Target, an SMI1/KNR4 family protein from Prevotellaceae: MKSNIRKQLSITSPKQSRRLLEVGYTIDTADMVWIKHQYCVSSVLQEKENAENYPTDSYDILPAWSLLRLYQMLPPHLNLLVNEDADEWNLWELKIDKDKGITYVDSDGNYAYIEESYSLVPIDNLVNAFIWLAENDWMYAVDEEFDSLPEMMK

Starting minibinder, 65 residues: SMTLEELKEVIEMLQNDSEFYGEKLKEKIKNGEFDEEIYQKYIHADQKLSEYLFKFDFKKKKENQ

Structure prediction before any mutation:
């Protein structure tokens, strides 16, 4: 029992998946699922396409996002309207930093987002970034980035 | 392949196994002990139970179509 080491540190844990659901993400952007029969204690990780094989009256199906899926969903930049009358916009660009994790930074080096609780496990930093994006009304940018992916990648 | 009744019998056995090892593990935890061997037997029973429950549910769903 080495519960601190998941077999695959590159998939959202059930707790992380529930947090993402709480802030508004849905199974539509997930690539994996956690499957648990109501009479069992263990969850099994499956590709999302396999979820239809499990009756929902007997199984708990919880969306999960892989590291790759979360990376693919990251908006490359965020545009904030700062002066509507002048049509003025601030641009924050995605910068992934080994020492800081996921950041959104303007041209002057000011952070719109920087991880407060940096983790050595990259998926933790990604999950925190997606929670921030949802809580700060950037969900539409995530949806647009996901929609821009080639169909074969969805 | 197994009938629904045969699957039900295996599921009942695995439920009993899962309950047996789960209770033994709980007793050990109450005594401040973690027994890895009992834990592995508990998880094994639970995983087999999950497999057979899926087989049962899938077969039952097909027969009700």
């Amino acid at each position: 029992m080495k519960s601190n080491i998941r077999k695959q540190l590159s998939i959202t844990s059930p707790k992380q998946s529930r947090r993402l659901l709480e802030v508004g993400y849905t199974i539509d952007t997930a690539d994996m699922v956690w499957i648990k029969h109501q009479y069992c204690v263990s969850s099994v990780l499956q590709e999302k396409e396999n979820a239809e094989n499990y009756p929902t009256d007997s199984y708990d199906i919880l969306p999960a996002w892989s590291l790759l899926r979360l990376y693919q969903m990251l908006p490359p930049h965020l545009n904030l309207l700062v002066n509507e009358d002048a049509d003025e916009w601030n641009l924050w660009e995605l910068k992934i930093d080994k020492d800081k994790g996921i950041t959104y930074v303007d041209s002057d080096g000011n952070y719109a987002y920087i991880e407060e609780s940096y983790s050595l496990v990259p998926i933790d930093n990604l999950v925190n970034a997606f929670i921030w994006l949802a809580e700060n009304d950037w969900m539409y940018a995530v949806d647009e980035e996901f929609d821009s992916l080639p169909e074969m990648m969805k | 392949s197994m009938t629904l009744e045969e699957l039900k019998e295996v599921i009942e056995m695995l439920q009993n196994d899962s309950e047996f090892y789960g209770e033994k593990l709980k007793e050990k935890i109450k005594n401040g002990e973690f027994d890895e061997e009992i834990y592995q037997k508990y998880i094994h029973a639970d995983q087999k139970l999950s497999e057979y429950l899926f087989k049962f549910d899938f077969k039952k769903k097909k027969e009700n179509q």

The site comprises a target loop bearing C40, V41 and S42, the strand residues H37 and Y59, and the nearby N53 and Y54. The binder meets it with its second helix. All structures and binding outcomes here are computed, not measured. Each step mutates the parent sequence, the best design so far, and is compared with it. Mutations carry forward only if the modelled interface improves.

## Step 1

The binder changes from Q to E at position 40, D to R at position 46 and L to H at position 53. Q40 has no steady contact, D46 hydrogen-bonds to target V41 and S42, and L53 rests against target H37.

The modelled interface deteriorates sharply, and no reliable pose emerges. Losing the aspartate's hydrogen bonds is a plausible cause, though that mutation is not isolated.

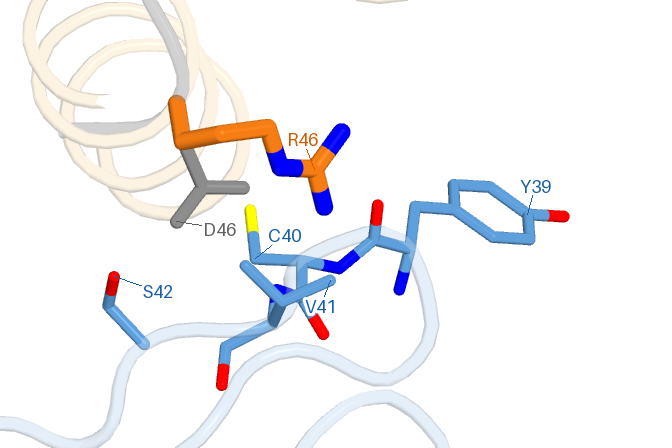
D to R at position 46, overlaid on the parent pose, with the old side chain gray, the new one orange and target Y39 through S42 blue. Dashes in these pictures mark polar contacts in a single prediction; the description keeps to bonds found in a majority of the models.

## Step 2

The mutations are F to L at position 34, Y to F at position 39 and S to T at position 50. Binder F34 and Y39 lack steady contacts, while S50 grazes target C40.

A large deterioration follows, leaving the binder's placement uncertain. These sparse contacts do not explain it, although threonine's branched side chain may suit the helix poorly.

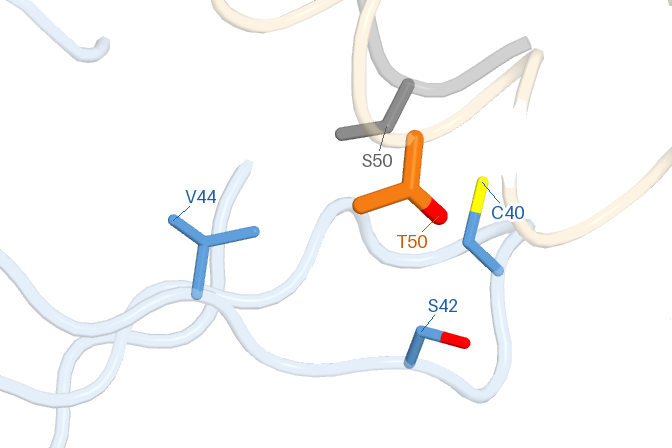
S to T at position 50, beside target C40, S42 and V44.

## Step 3

This step combines Q to N at position 15, Q to M at position 40 and F to V at position 54. Q15 brushes target Y39, Q40 has no steady partner, and F54 lies against target N53, Y54 and Y59, with a backbone hydrogen bond to the last.

The modelled interface improves greatly, and all three mutations enter the parent sequence. V54 sits against target V44 and Y54, while N15 and M40 make no steady contact. Binder S50 now meets target C40 and S42 and hydrogen-bonds to the S42 backbone, while binder Y42 loosens from target V41. The smaller valine may let the helix settle closer to the loop, but its contribution cannot be separated from the others.

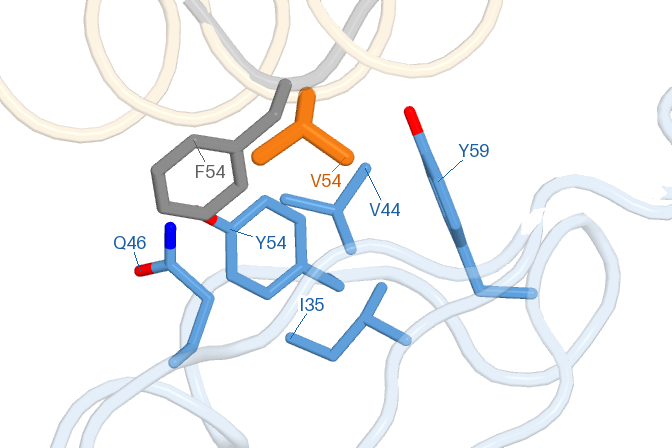
F to V at position 54, with the old binder overlaid on the new pose, near target V44, Y54 and Y59.

## Step 4

The variant carries D to N at position 46, D to E at position 57 and F to E at position 58. D46 hydrogen-bonds to the target loop and D57 to target Y59, while F58 covers target N53 and Y54.

The modelled interface deteriorates severely, with no dependable pose. Asparagine trades a hydrogen-bond acceptor for a donor, and the glutamates lengthen one side chain and remove another's ring. Any of these could disturb the fit.

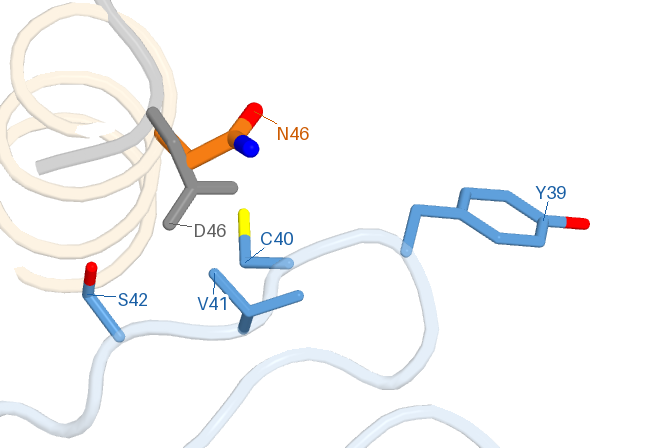
D to N at position 46, overlaid on the parent pose by target C40, V41 and S42.

## Step 5

L to F at position 49 accompanies E to G at position 51. L49 leans on target C40, and E51 skims target V44.

The deterioration is large, and the binder cannot be placed with confidence. Phenylalanine may crowd the loop, or glycine may destabilize the helix.

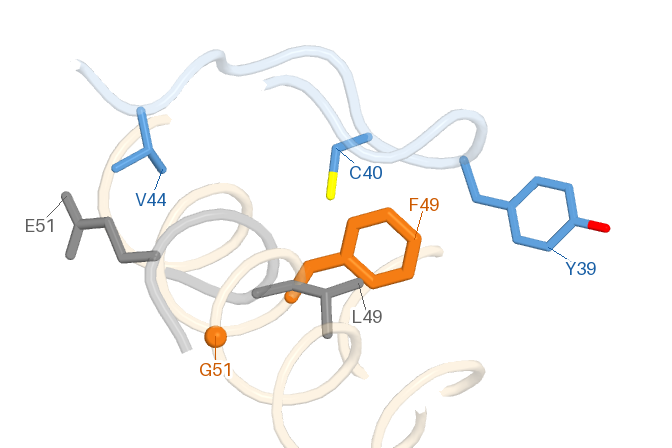
L to F at position 49 and E to G at position 51, with target Y39, C40 and V44.

## Step 6

Here the mutations are L to R at position 49, E to I at position 51 and F to R at position 58. On the target, L49 contacts C40, E51 lightly touches V44, and F58 contacts N53 and Y54.

The modelled interface deteriorates greatly and has no clear pose. Placing charged side chains at two hydrophobic contacts probably costs packing.

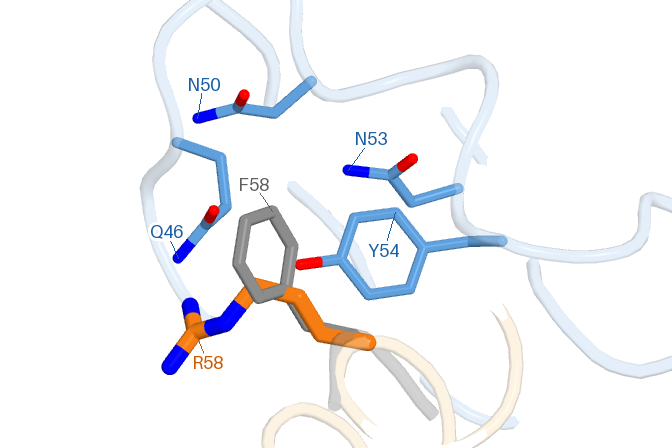
F to R at position 58, near target N53 and Y54.

## Step 7

D to Y at position 46 is paired with F to I at position 58. D46 hydrogen-bonds to target V41 and S42, and F58 rests on target N53 and Y54.

No trustworthy pose remains, and the modelled interface deteriorates steeply. A bulky tyrosine is unlikely to reproduce aspartate's hydrogen bonds, and isoleucine lacks phenylalanine's flat face.

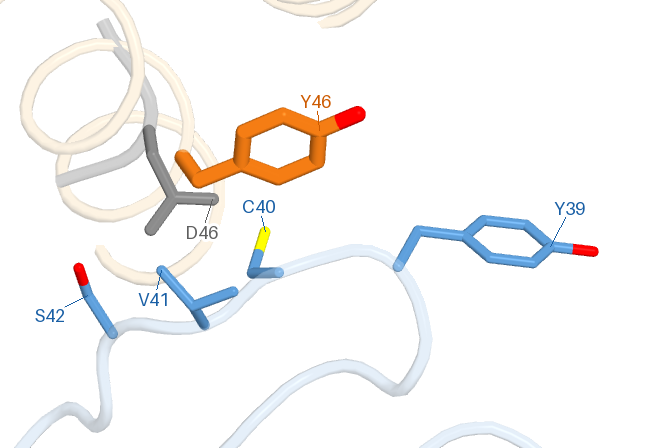
D to Y at position 46, overlaid on the parent pose beside target Y39 through S42.

## Step 8

The binder takes I to V at position 43 and K to H at position 61. I43 just reaches target V41, and K61 lies along target N53.

The modelled interface deteriorates. V43 has no steady contact, while H61 keeps the contact with target N53 and adds a hydrogen bond. That bond apparently fails to offset the loss of lysine's charge or reach, or of isoleucine's bulk.

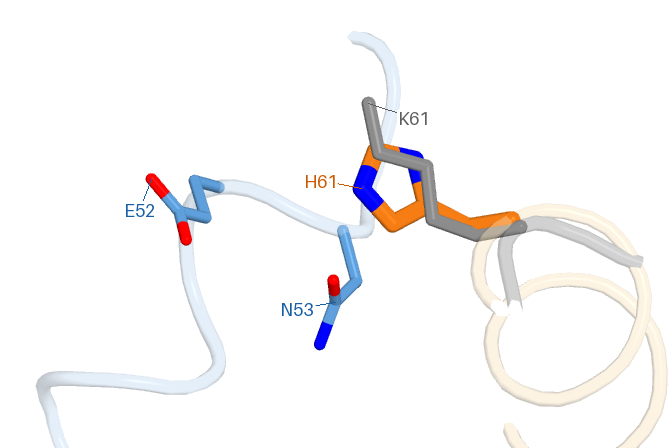
K to H at position 61, with target E52 and N53.

## Step 9

This variant has V to A at position 54 and F to R at position 58. V54 contacts target V44 and Y54, and F58 contacts target N53 and Y54.

Deterioration is severe, and the pose becomes uncertain. Both mutations remove hydrophobic surface around target Y54, a likely cause.

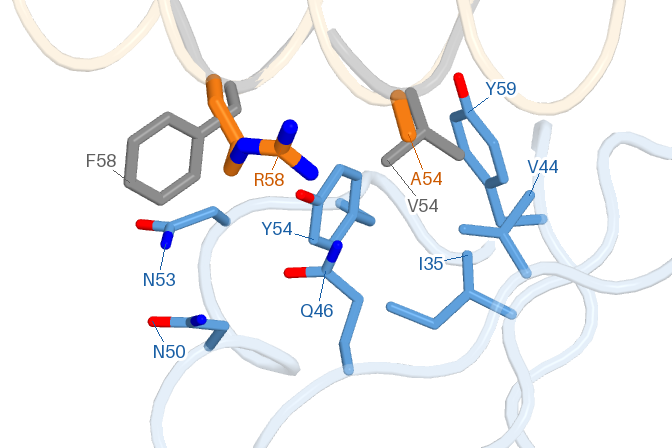
V to A at position 54 and F to R at position 58, overlaid on the parent pose near target V44, N53 and Y54.

## Step 10

The mutations are Y to F at position 42, L to G at position 49 and S to E at position 50. Y42 grazes target V41, L49 and S50 both touch target C40, and S50 hydrogen-bonds to the backbone of target S42.

The modelled interface deteriorates sharply, without a reliable placement. Glycine removes the leucine's packing surface, and glutamate may be too large for the serine's space.

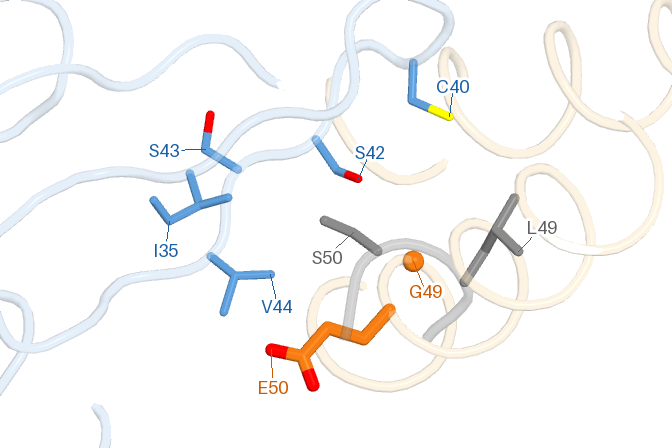
S to E at position 50 and L to G at position 49, by target C40, S42 and V44.

## Step 11

L to M at position 53 comes with K to Q at position 61. L53 touches target H37 and hydrogen-bonds through its backbone to target Y59, while K61 touches target N53.

The modelled interface deteriorates greatly. Both new residues keep those contacts, so the contacts offer no explanation. Lysine's positive charge may matter near target E52.

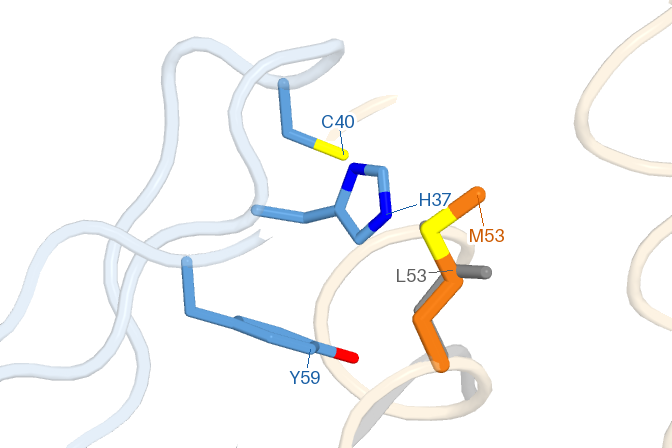
L to M at position 53, among target H37, C40 and Y59.

## Step 12

This step introduces Y to L at position 42 and D to E at position 46. Y42 brushes target V41, and D46 hydrogen-bonds to the target's V41 and S42 backbone and S42 side chain.

A large deterioration leaves no dependable pose. Glutamate preserves the charge, suggesting that aspartate's length matters, although losing the tyrosine may contribute.

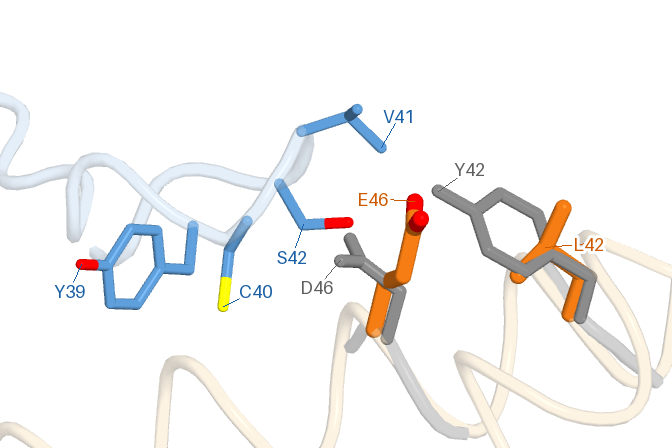
D to E at position 46 and Y to L at position 42, overlaid on the parent pose by target C40, V41 and S42.

## Step 13

The changes are E to H at position 51 and K to E at position 61. E51 skims target V44, and K61 rests against target N53.

The modelled interface deteriorates steeply. H51 grazes target M1 and V44, and E61 still meets target N53. With contacts so similar, repulsion between E61 and target E52 is one possible reason.

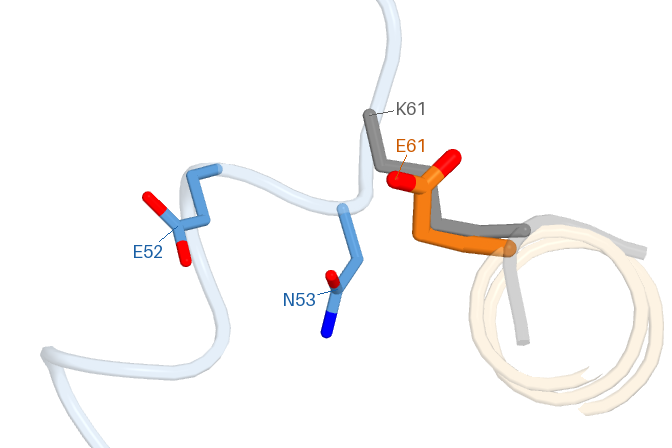
K to E at position 61, beside target E52 and N53.

## Step 14

The variant combines L to F at position 53, F to L at position 58 and K to S at position 62. On the target, L53 contacts H37 and Y59, F58 contacts N53 and Y54, and K62 brushes N53.

Overall, the modelled interface deteriorates greatly. F53 adds a contact with target C40, but L58 loses target Y54 and S62 has no steady partner. The losses at positions 58 and 62 may outweigh any gain at 53.

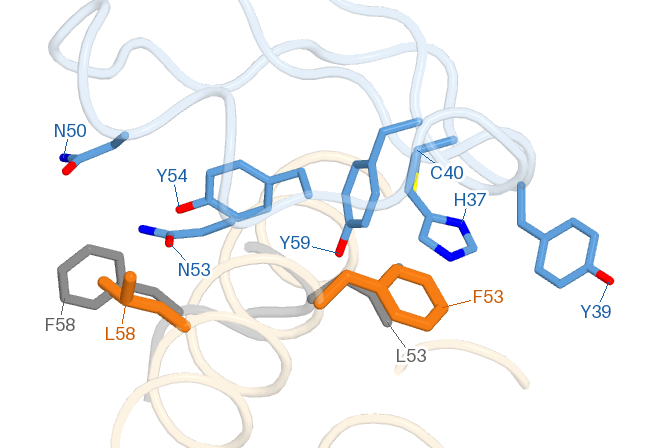
L to F at position 53 and F to L at position 58, with target H37, C40, N53 and Y54.

## Step 15

S to K at position 50 joins D to T at position 57. S50 hydrogen-bonds to the backbone of target S42, while D57 lies against target Y54 and Y59 and hydrogen-bonds to Y59.

The modelled interface deteriorates severely, and the placement is unresolved. Lysine probably crowds the loop, and threonine may fall short of target Y59.

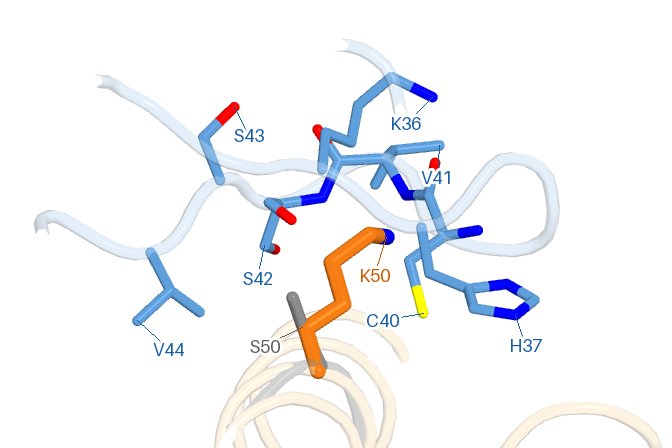
S to K at position 50, overlaid on the parent pose near target C40 through V44.

## Step 16

The binder receives S to R at position 50, D to S at position 57 and F to L at position 58. S50 and D57 hydrogen-bond to target S42 and Y59 respectively, and F58 covers target N53 and Y54.

Again the deterioration is large, with no reliable pose. Arginine may not fit against the loop, while the two smaller residues offer less surface to the target's tyrosines.

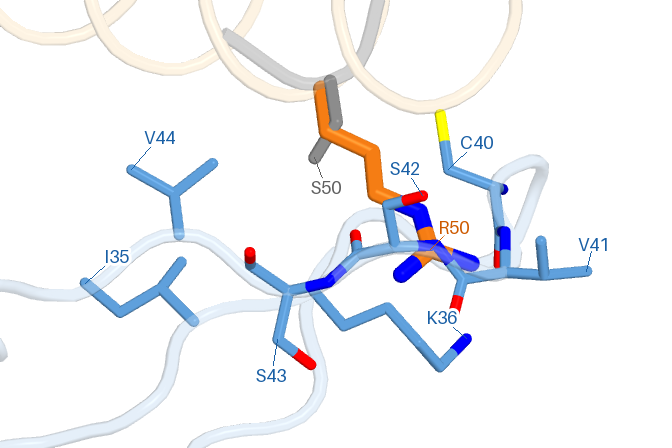
S to R at position 50, overlaid on the parent pose beside target C40, S42 and V44.

## Step 17

L to F at position 53 is combined with F to Y at position 58. L53 contacts target H37 and Y59, and F58 contacts target N53 and Y54.

The modelled interface improves, and both mutations join the parent sequence. F53 spans target H37, Y39 and C40 and keeps the backbone hydrogen bond to Y59. Y58 retains target N53 and Y54. Comparison with step 14 suggests that broader packing at 53 pays when 58 stays aromatic, though K62 is also retained here and neither mutation is tested alone.

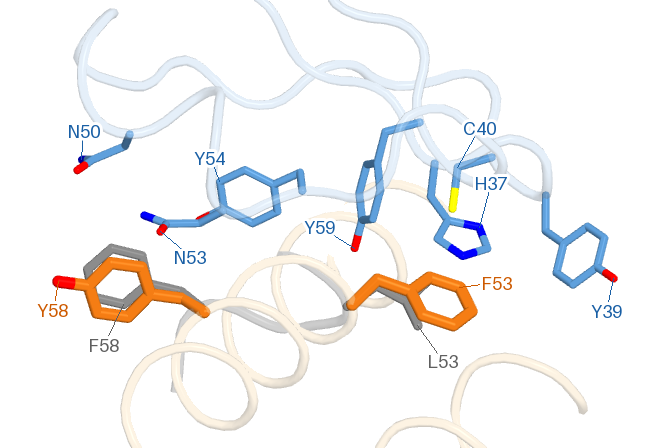
L to F at position 53 and F to Y at position 58, with target H37, Y39, C40, N53 and Y54.

## Step 18

The mutations are Y to R at position 42 and K to L at position 61. Y42 lightly touches target V41, and K61 lies along target N53.

The modelled interface deteriorates sharply, leaving the pose in doubt. Losing the charge at position 61 could contribute, as could replacing the ring at position 42.

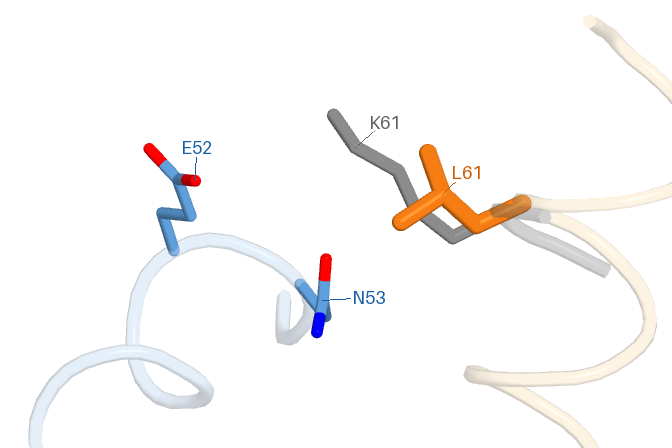
K to L at position 61, overlaid on the parent pose by target E52 and N53.

## Final design

The best design comes from step 17, and its confidently predicted interface is greatly improved over the start. It carries N15, M40 and V54 from step 3, plus F53 and Y58.

Final sequence: SMTLEELKEVIEMLNNDSEFYGEKLKEKIKNGEFDEEIYMKYIHADQKLSEYFVKFDYKKKKENQ

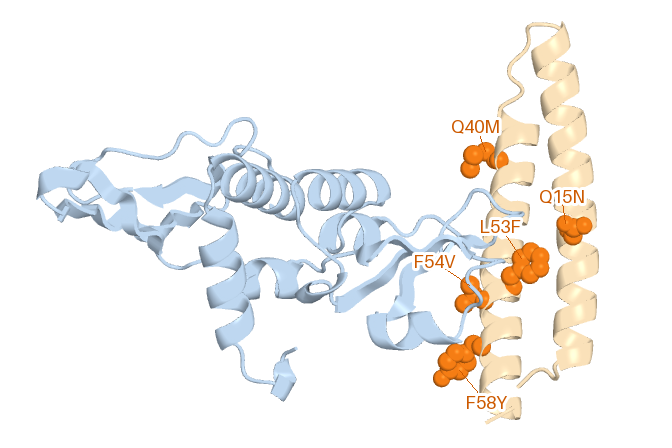
The final complex, with the target pale blue, the binder pale orange and side chains that differ from the start as orange spheres.

## What the predictions favor

The predictions favor a helix presenting short polar side chains to the target loop. Binder D46 hydrogen-bonds to target V41 and S42, and binder S50 to the S42 backbone. Beside them, binder Q47 and L49 rest on target S42 and C40, respectively.

Further along, they favor phenylalanine at 53 against target H37, Y39 and C40, and a compact valine at 54 against target V44 and Y54. Aspartate at 57 hydrogen-bonds to target Y59, an aromatic ring at 58 covers target N53 and Y54, and lysine at 61 lies beside N53.

Because mutations always come in groups, the cautions are inferences. The predictions argue against replacing binder D46, L49, D57 or K61, enlarging S50, shrinking V54 to alanine, or removing the ring at position 58.